# Side-chain substitutions in a nanobody against the KH-like domain of Der

The starting design was a nanobody (VHH) modelled with all three CDRs against a largely helical surface of its target, the KH-like domain of the GTPase Der from Flavobacterium johnsoniae. All structures and outcomes below were computed rather than measured, and real binding may differ.

Target sequence: QRISTSKFNEYMLKVIEAYPPPAMKGKYVKIKYCMQLPTQTPQFVFFANLPQYVKEPYKRYLENKIRDNWDFAGVPIDIYIREK

Starting nanobody: AVQLQASGGGFVQPGGSLRLSCAASGFFFEVFDMGWFRQAPGKEREFVSAITSGLGRTYYADSVKGRFTISRDNSKNTVYLQMNSLRAEDTATYYCARLEPGQRDSLGLVSGYAVWGQGTQVTVSS

Predicted starting complex, target first:
């Protein structure tokens, strides 16, 4: 199922604000925009200033919150962090 | 400041019911998983129940499954524990807790809690 970009941002930006990505090497990682990609399988992109510092534990947190709010039971989810 | 306030405890006869409430403040309640734990004197604190953010999936310890129901009301920043068919073994101080972000394990929401409320006493006795 496709989630509209506005609905996805509305929820997930609160999730990120509640627990921002950990600072790395004294630099703050910020994610201000996200969306579901127009693909046949569920793929999500989160745009960060420093994508290389968004590590797997944080991606797992994002996935858990996506699955908490939308039903993807039994379906693999892909999460990409891109610079923007 | 982040705060959790548990209430609703009391004295009840075996077979009775109580409803516990946990009011939360100081954080975006709707995006956090929440849990209930209990501790009897001389025993370790044990997991009772948990509820996720979002759709609100629920988890229960085997000892309370079928008798206790966890729920949440995001408009009131409150999580509830409805306790039915109470037994003497349910006597304990009950605590609500917030699962810290990124701490969810694969078995459910039984560990990873670092923010705790003050407890409310539940006593089940004839």
């Amino acid at each position: 199922q496709r989630i509209s970009t506005s609905k996805f941002n509305e929820y997930m930006l609160k999730v990120i604000e509640a627990y921002p990505p950990p600072a790395m090497k004294g630099k703050y990682v910020k994610i201000k925009y996200c969306m579901q990609l127009p693909t046949q399988t569920p793929q999500f992109v989160f745009f960060a200033n420093l994508p290389q510092y968004v590590k797997e534990p944080y991606k797992r947190y994002l996935e858990n919150k996506i699955r908490d709010n939308w039903d993807f039971a039994g379906v693999p989810i892909d999460i990409y962090i891109r610079e923007k | 400041a982040v705060q959790l306030q548990a209430s609703g405890g009391g004295f009840v006869q075996p077979g009775g019911s109580l409803r516990l409430s946990c009011a939360a403040s100081g954080f975006f309640f709707e995006v956090f998983d929440m849990g209930w734990f209990r501790q009897a004197p001389g025993k370790e604190r044990e997991f009772v129940s948990a509820i996720t953010s979002g759709l609100g999936r629920t988890y229960y310890a085997d000892s309370v499954k079928g008798r206790f129901t966890i729920s949440r009301d995001n408009s009131k920043n409150t999580v509830y524990l409805q306790m039915n068919s109470l037994r003497a073994e349910d006597t304990a101080t009950y605590y609500c807790a917030r699962l810290e972000p990124g701490q969810r394990d694969s078995l459910g929401l039984v560990s990873g809690y670092a923010v705790w409320g003050q407890g409310t006493q539940v006593t089940v006795s004839s």

Residues were numbered sequentially along each chain, not by an antibody scheme. In CDR1, F28 lay against target E17, E30 paired with target K14, V31 nestled among target Y11, K14 and V15, F32 covered target A18, and D33 formed a salt bridge with target K65. In CDR2, S53, R57 and the backbone of L55 converged on target D68. In CDR3, P101 rested on target Y19 and Y61, while R104 paired with target D68.

## 1. F28->K/P101->V

Combining F28->K in CDR1 with P101->V in CDR3 gave a predicted loss, and the start remained the incumbent. Lysine added a salt bridge to the existing packing on target E17, and valine touched target Y19 and Y61 as proline had. These contacts did not explain the loss.

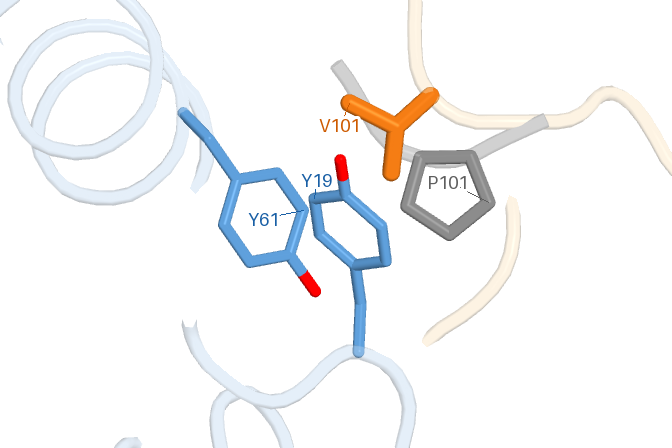
P101->V beside target Y19 and Y61, with the old side chain gray, the new one orange and target residues blue. Each close-up shows one of several predicted models, with close polar atoms joined by dashes; the discussion ignores those that don't recur across predictions.

## 2. F28->Y/L55->F

The candidate carrying F28->Y and, in CDR2, L55->F was superior by the score and became the incumbent. Tyrosine, which adds a hydroxyl to the ring, gained a hydrogen bond to target E17 and packing against target K14. Phenylalanine kept leucine's contacts with target D68 and N69 and extended to W70 and D71. Either substitution could have been responsible.

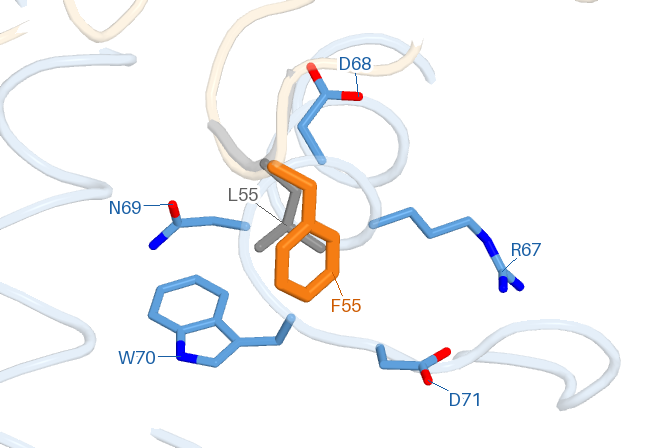
L55->F with target R67, D68, N69, W70 and D71.

## 3. T58->A

T58->A in CDR2 was computed to be favorable and was carried forward. Neither side chain had a consistent target contact, so the effect was probably indirect. Elsewhere, binder E30 gained packing and a backbone hydrogen bond with target Y11, while binder F55 lost touch with target W70 and D71.

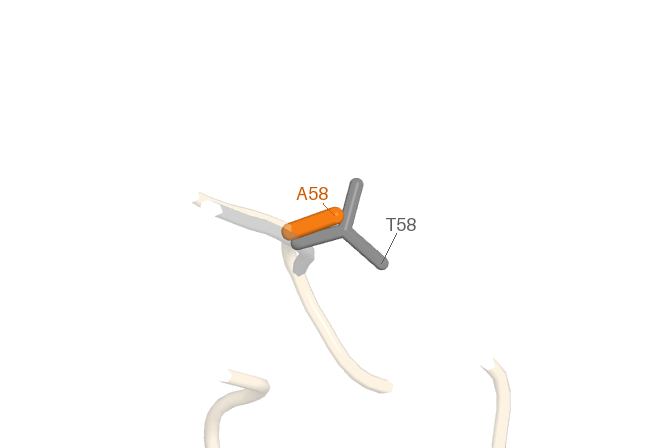
T58->A, with no target residue near enough to draw.

## 4. F55->L/D105->E

With F55->L in CDR2 and D105->E in CDR3, predicted binding was improved, and both were retained. The restored leucine met target D68 and N69 just as phenylalanine had. Binder D105 had formed a salt bridge with target R60 and a hydrogen bond with target N64, whereas glutamate only grazed R60. The contacts thus offered no reason for the gain.

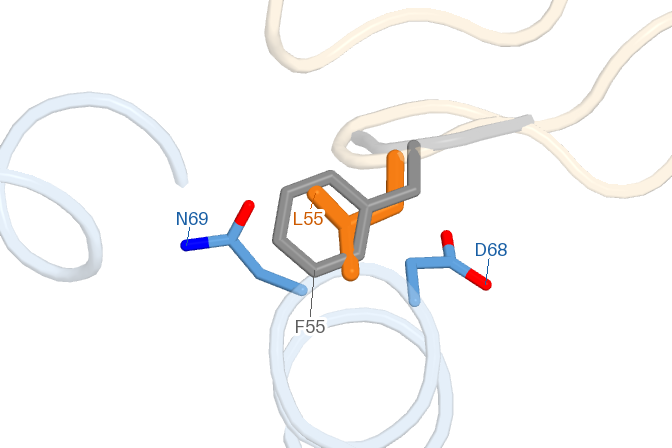
F55->L beside target D68 and N69.

## 5. V31->L/P101->Q

V31->L/P101->Q produced a large predicted loss. Leucine reproduced valine's contacts, and glutamine added packing on target Y61 and hydrogen bonds to target Y61 and K65. Binder E105 also paired with target R60, but binder Y28 lost its hold on target K14 and E17. The larger side chains may have shifted CDR1, at a cost the new bonds did not repay.

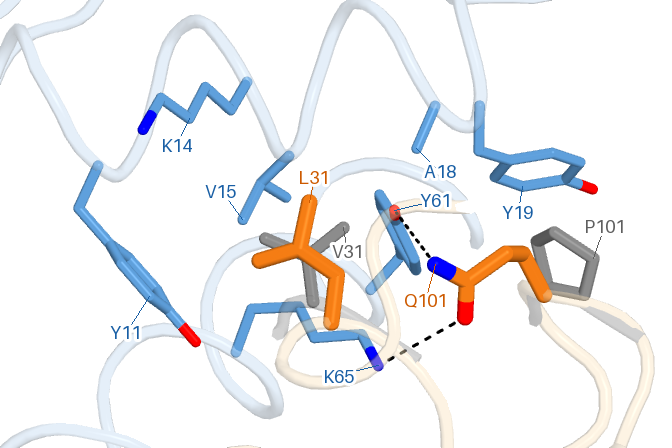
V31->L/P101->Q among target Y11, K14, V15, A18, Y19, Y61 and K65.

## 6. G102->F

After G102->F in CDR3, predicted binding was weaker. Glycine had only brushed target Y19 and Y61, while the phenyl ring lay against both and reached target P57. Such packing would ordinarily suit an aromatic patch, so the contacts left the result unexplained.

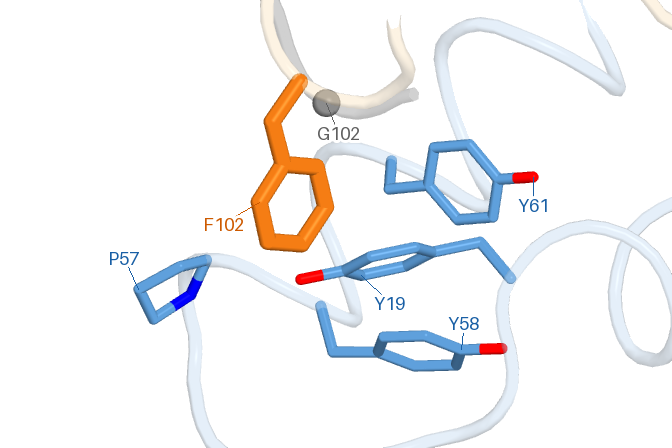
G102->F with target Y19, P57, Y58 and Y61.

## 7. L55->D

L55->D was computed to be strongly unfavorable. Leucine had rested on target N69 and shared a backbone hydrogen bond with target D68, but this candidate could not be placed reliably. Replacing a hydrophobic group with a carboxylate beside the acidic D68 plausibly introduced repulsion.

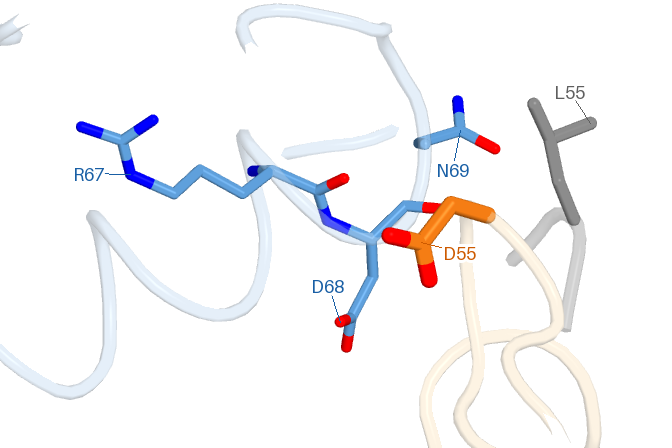
L55->D laid onto the incumbent's pose, beside target R67, D68 and N69.

## 8. G56->K

The CDR2 substitution G56->K was inferior by the score. Glycine had skimmed target D68, yet lysine found no lasting partner despite its complementary charge. Binder S53 and L55 gained contacts, while binder E30 lost those with target Y11, suggesting an unhelpful adjustment of the pose.

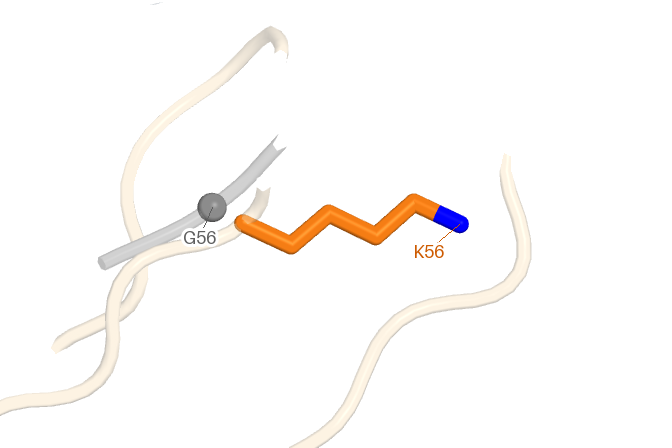
G56->K, with no target residue within drawing distance.

## 9. Y28->K/R104->Y

Predicted binding was greatly reduced by Y28->K/R104->Y. Lysine exchanged the ring's packing and hydrogen bond for a salt bridge with target E17. The new tyrosine lay on target N64 but could not replace arginine's salt bridge with target D68. Both exchanges may have contributed.

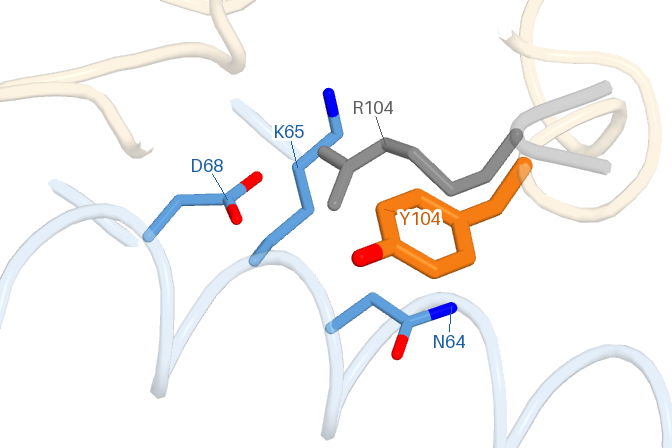
R104->Y near target N64, K65 and D68.

## 10. G54->R/R104->H

Pairing G54->R in CDR2 with R104->H made predicted binding much weaker, and no dependable pose emerged. Glycine had sat in light contact with target Y11, D68 and N69, where arginine may not fit. Histidine, shorter than arginine and mostly neutral, would also be a poorer partner for target D68.

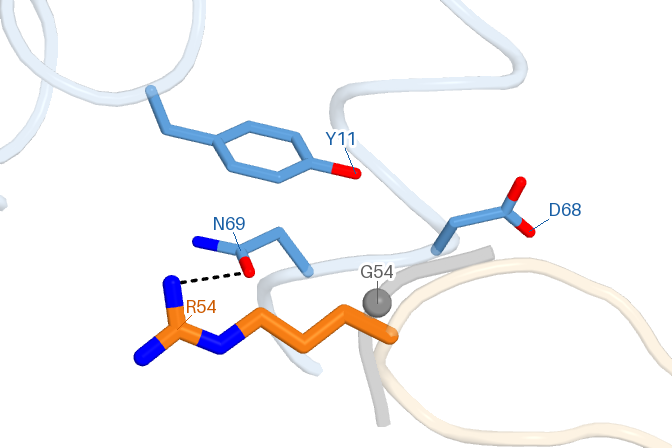
G54->R with target Y11, D68 and N69.

## 11. Y28->F/L55->G

Y28->F/L55->G resulted in a predicted loss. Phenylalanine still lay against target K14 and E17 but lacked the hydroxyl for hydrogen bonding to E17. Glycine lost both leucine's packing on target N69 and the backbone bond to target D68, perhaps because the loop became more flexible. The two effects could not be separated.

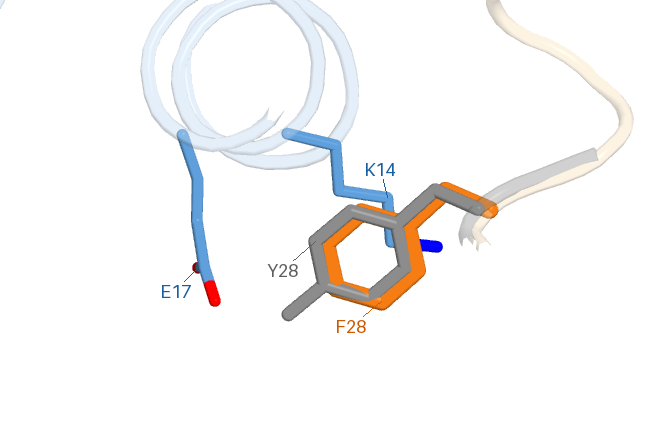
Y28->F beside target K14 and E17.

## 12. S53->N/P101->M

The S53->N/P101->M candidate was far inferior by the score. Serine had hydrogen-bonded to target K65 and D68, whereas asparagine bonded to target Y11 and D68. Methionine kept proline's contact with target Y19 and also pressed on K65, which lost its salt bridge to binder D33. Depriving that lysine of polar partners was a plausible cause, although binder E30 also parted from target Y11.

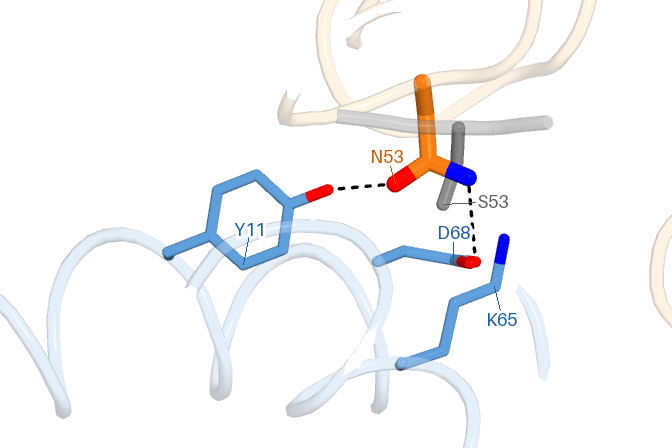
S53->N among target Y11, K65 and D68.

## 13. V31->A

V31->A reduced predicted binding. The backbone hydrogen bond to target K65 survived, but the packing on target Y11, K14 and V15 disappeared. Binder Y28 and E30 also lost hydrogen bonds, which suggested that valine both filled a hydrophobic recess and steadied CDR1.

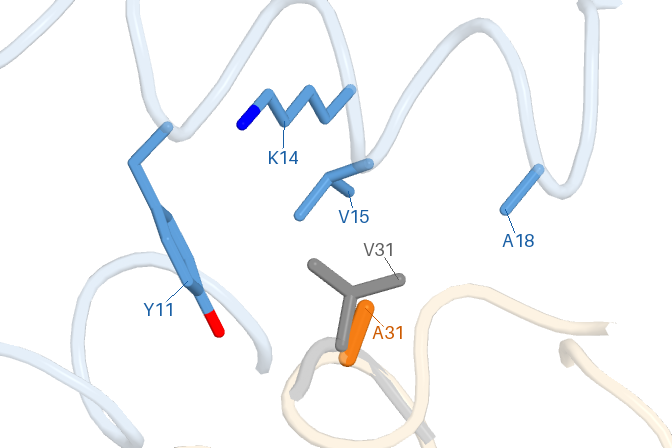
V31->A with target Y11, K14, V15 and A18.

## 14. T52->P

T52->P in CDR2 brought a large predicted loss. Threonine had made only marginal contact with target D68, yet the candidate had no trustworthy pose. Proline restricts the backbone and removes an amide hydrogen, so it may have distorted the loop carrying binder S53 and L55.

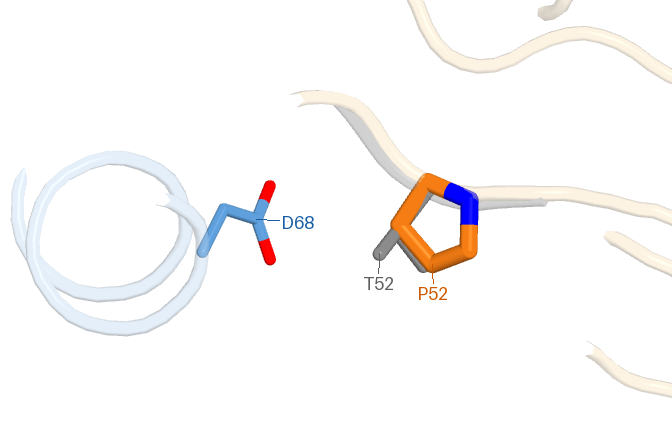
T52->P near target D68.

## 15. P101->I/R104->Y

Together, P101->I/R104->Y were computed to be highly unfavorable. The original residues had engaged target Y19 and D68 respectively, but the new complex was too uncertain for contacts to be assigned. Losing proline's rigidity, arginine's charge or both could have unsettled CDR3.

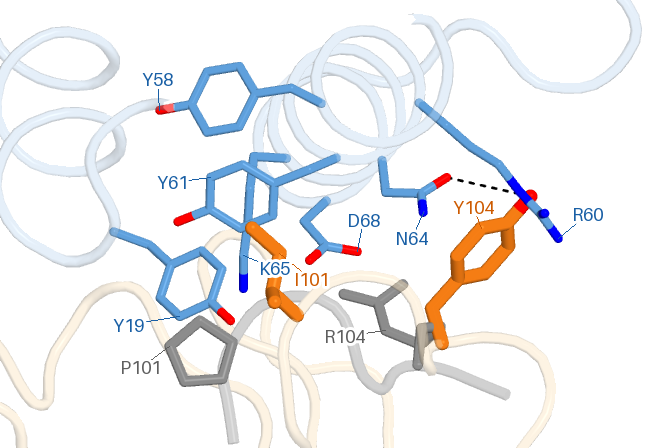
P101->I/R104->Y with target residues including Y19, Y61, N64, K65 and D68.

## 16. E30->D/G102->M

With E30->D/G102->M, predicted binding was essentially unchanged, and the incumbent stood. The shorter acid kept the salt bridge to target K14 and the backbone bond to target Y11 but no longer packed against Y11. Methionine spread over target Y19, P57, Y58 and Y61, a patch glycine had hardly reached. The substitutions may have been individually neutral or may have offset each other.

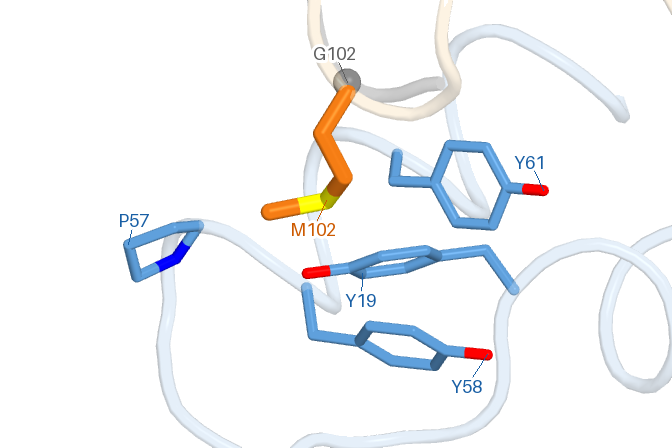
G102->M against target Y19, P57, Y58 and Y61.

## 17. E30->D/G54->E

E30->D/G54->E left predicted binding much weaker and the pose unresolved. Since E30->D had been tolerated alongside G102->M, G54->E was the likelier cause, though it was not tested alone. It would put bulk and negative charge where glycine had approached target Y11, D68 and N69.

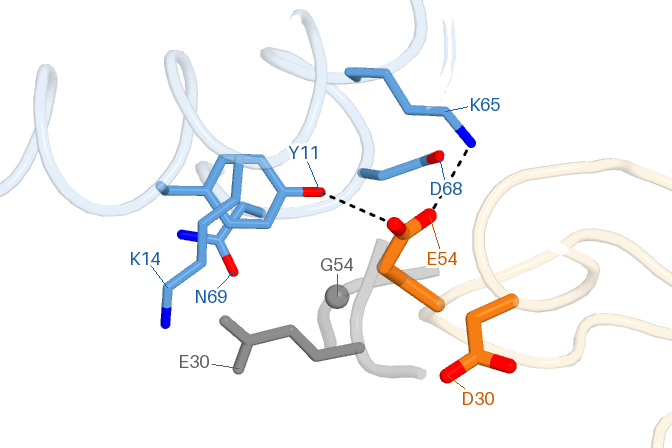
E30->D/G54->E with target Y11, K14, K65, D68 and N69.

## The best design and what the predictions favored

Candidate 4 was the best overall, differing from the start by F28->Y/T58->A/D105->E. It was far superior to the start by the score, and its interface was predicted with confidence.

Final nanobody: AVQLQASGGGFVQPGGSLRLSCAASGFYFEVFDMGWFRQAPGKEREFVSAITSGLGRAYYADSVKGRFTISRDNSKNTVYLQMNSLRAEDTATYYCARLEPGQRESLGLVSGYAVWGQGTQVTVSS

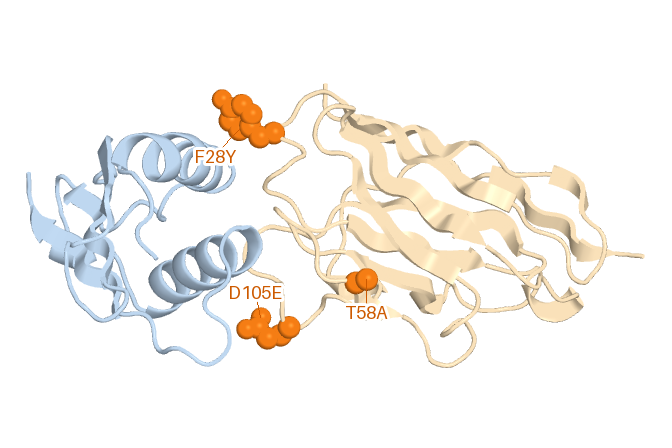
The final complex, with the target pale blue, the binder pale orange and side chains differing from the start as orange spheres.

Against the target helix running through Y11 to A18, the predictions favored a CDR1 with tyrosine at 28, an acid at 30 and valine at 31, accompanied by the unvaried F32. Around target K65, D68 and N69, they favored a small hydrogen-bonding residue at binder position 53, a hydrophobic one at 55 and arginine at 104, with the unvaried binder D33 pairing with K65. Proline at 101, resting on target Y19, was never bettered, and alanine was preferred to threonine at 58, outside the contact surface. The preferences at 28, 30, 53, 101 and 104 rested only on paired substitutions.

The predictions disfavored proline at binder position 52, aspartate at 55, lysine at 56, alanine at 31 and, in paired substitutions, large charged residues in place of G54. Enlarging binder G102 brought no predicted gain, so additional contacts alone were a poor guide to a better design.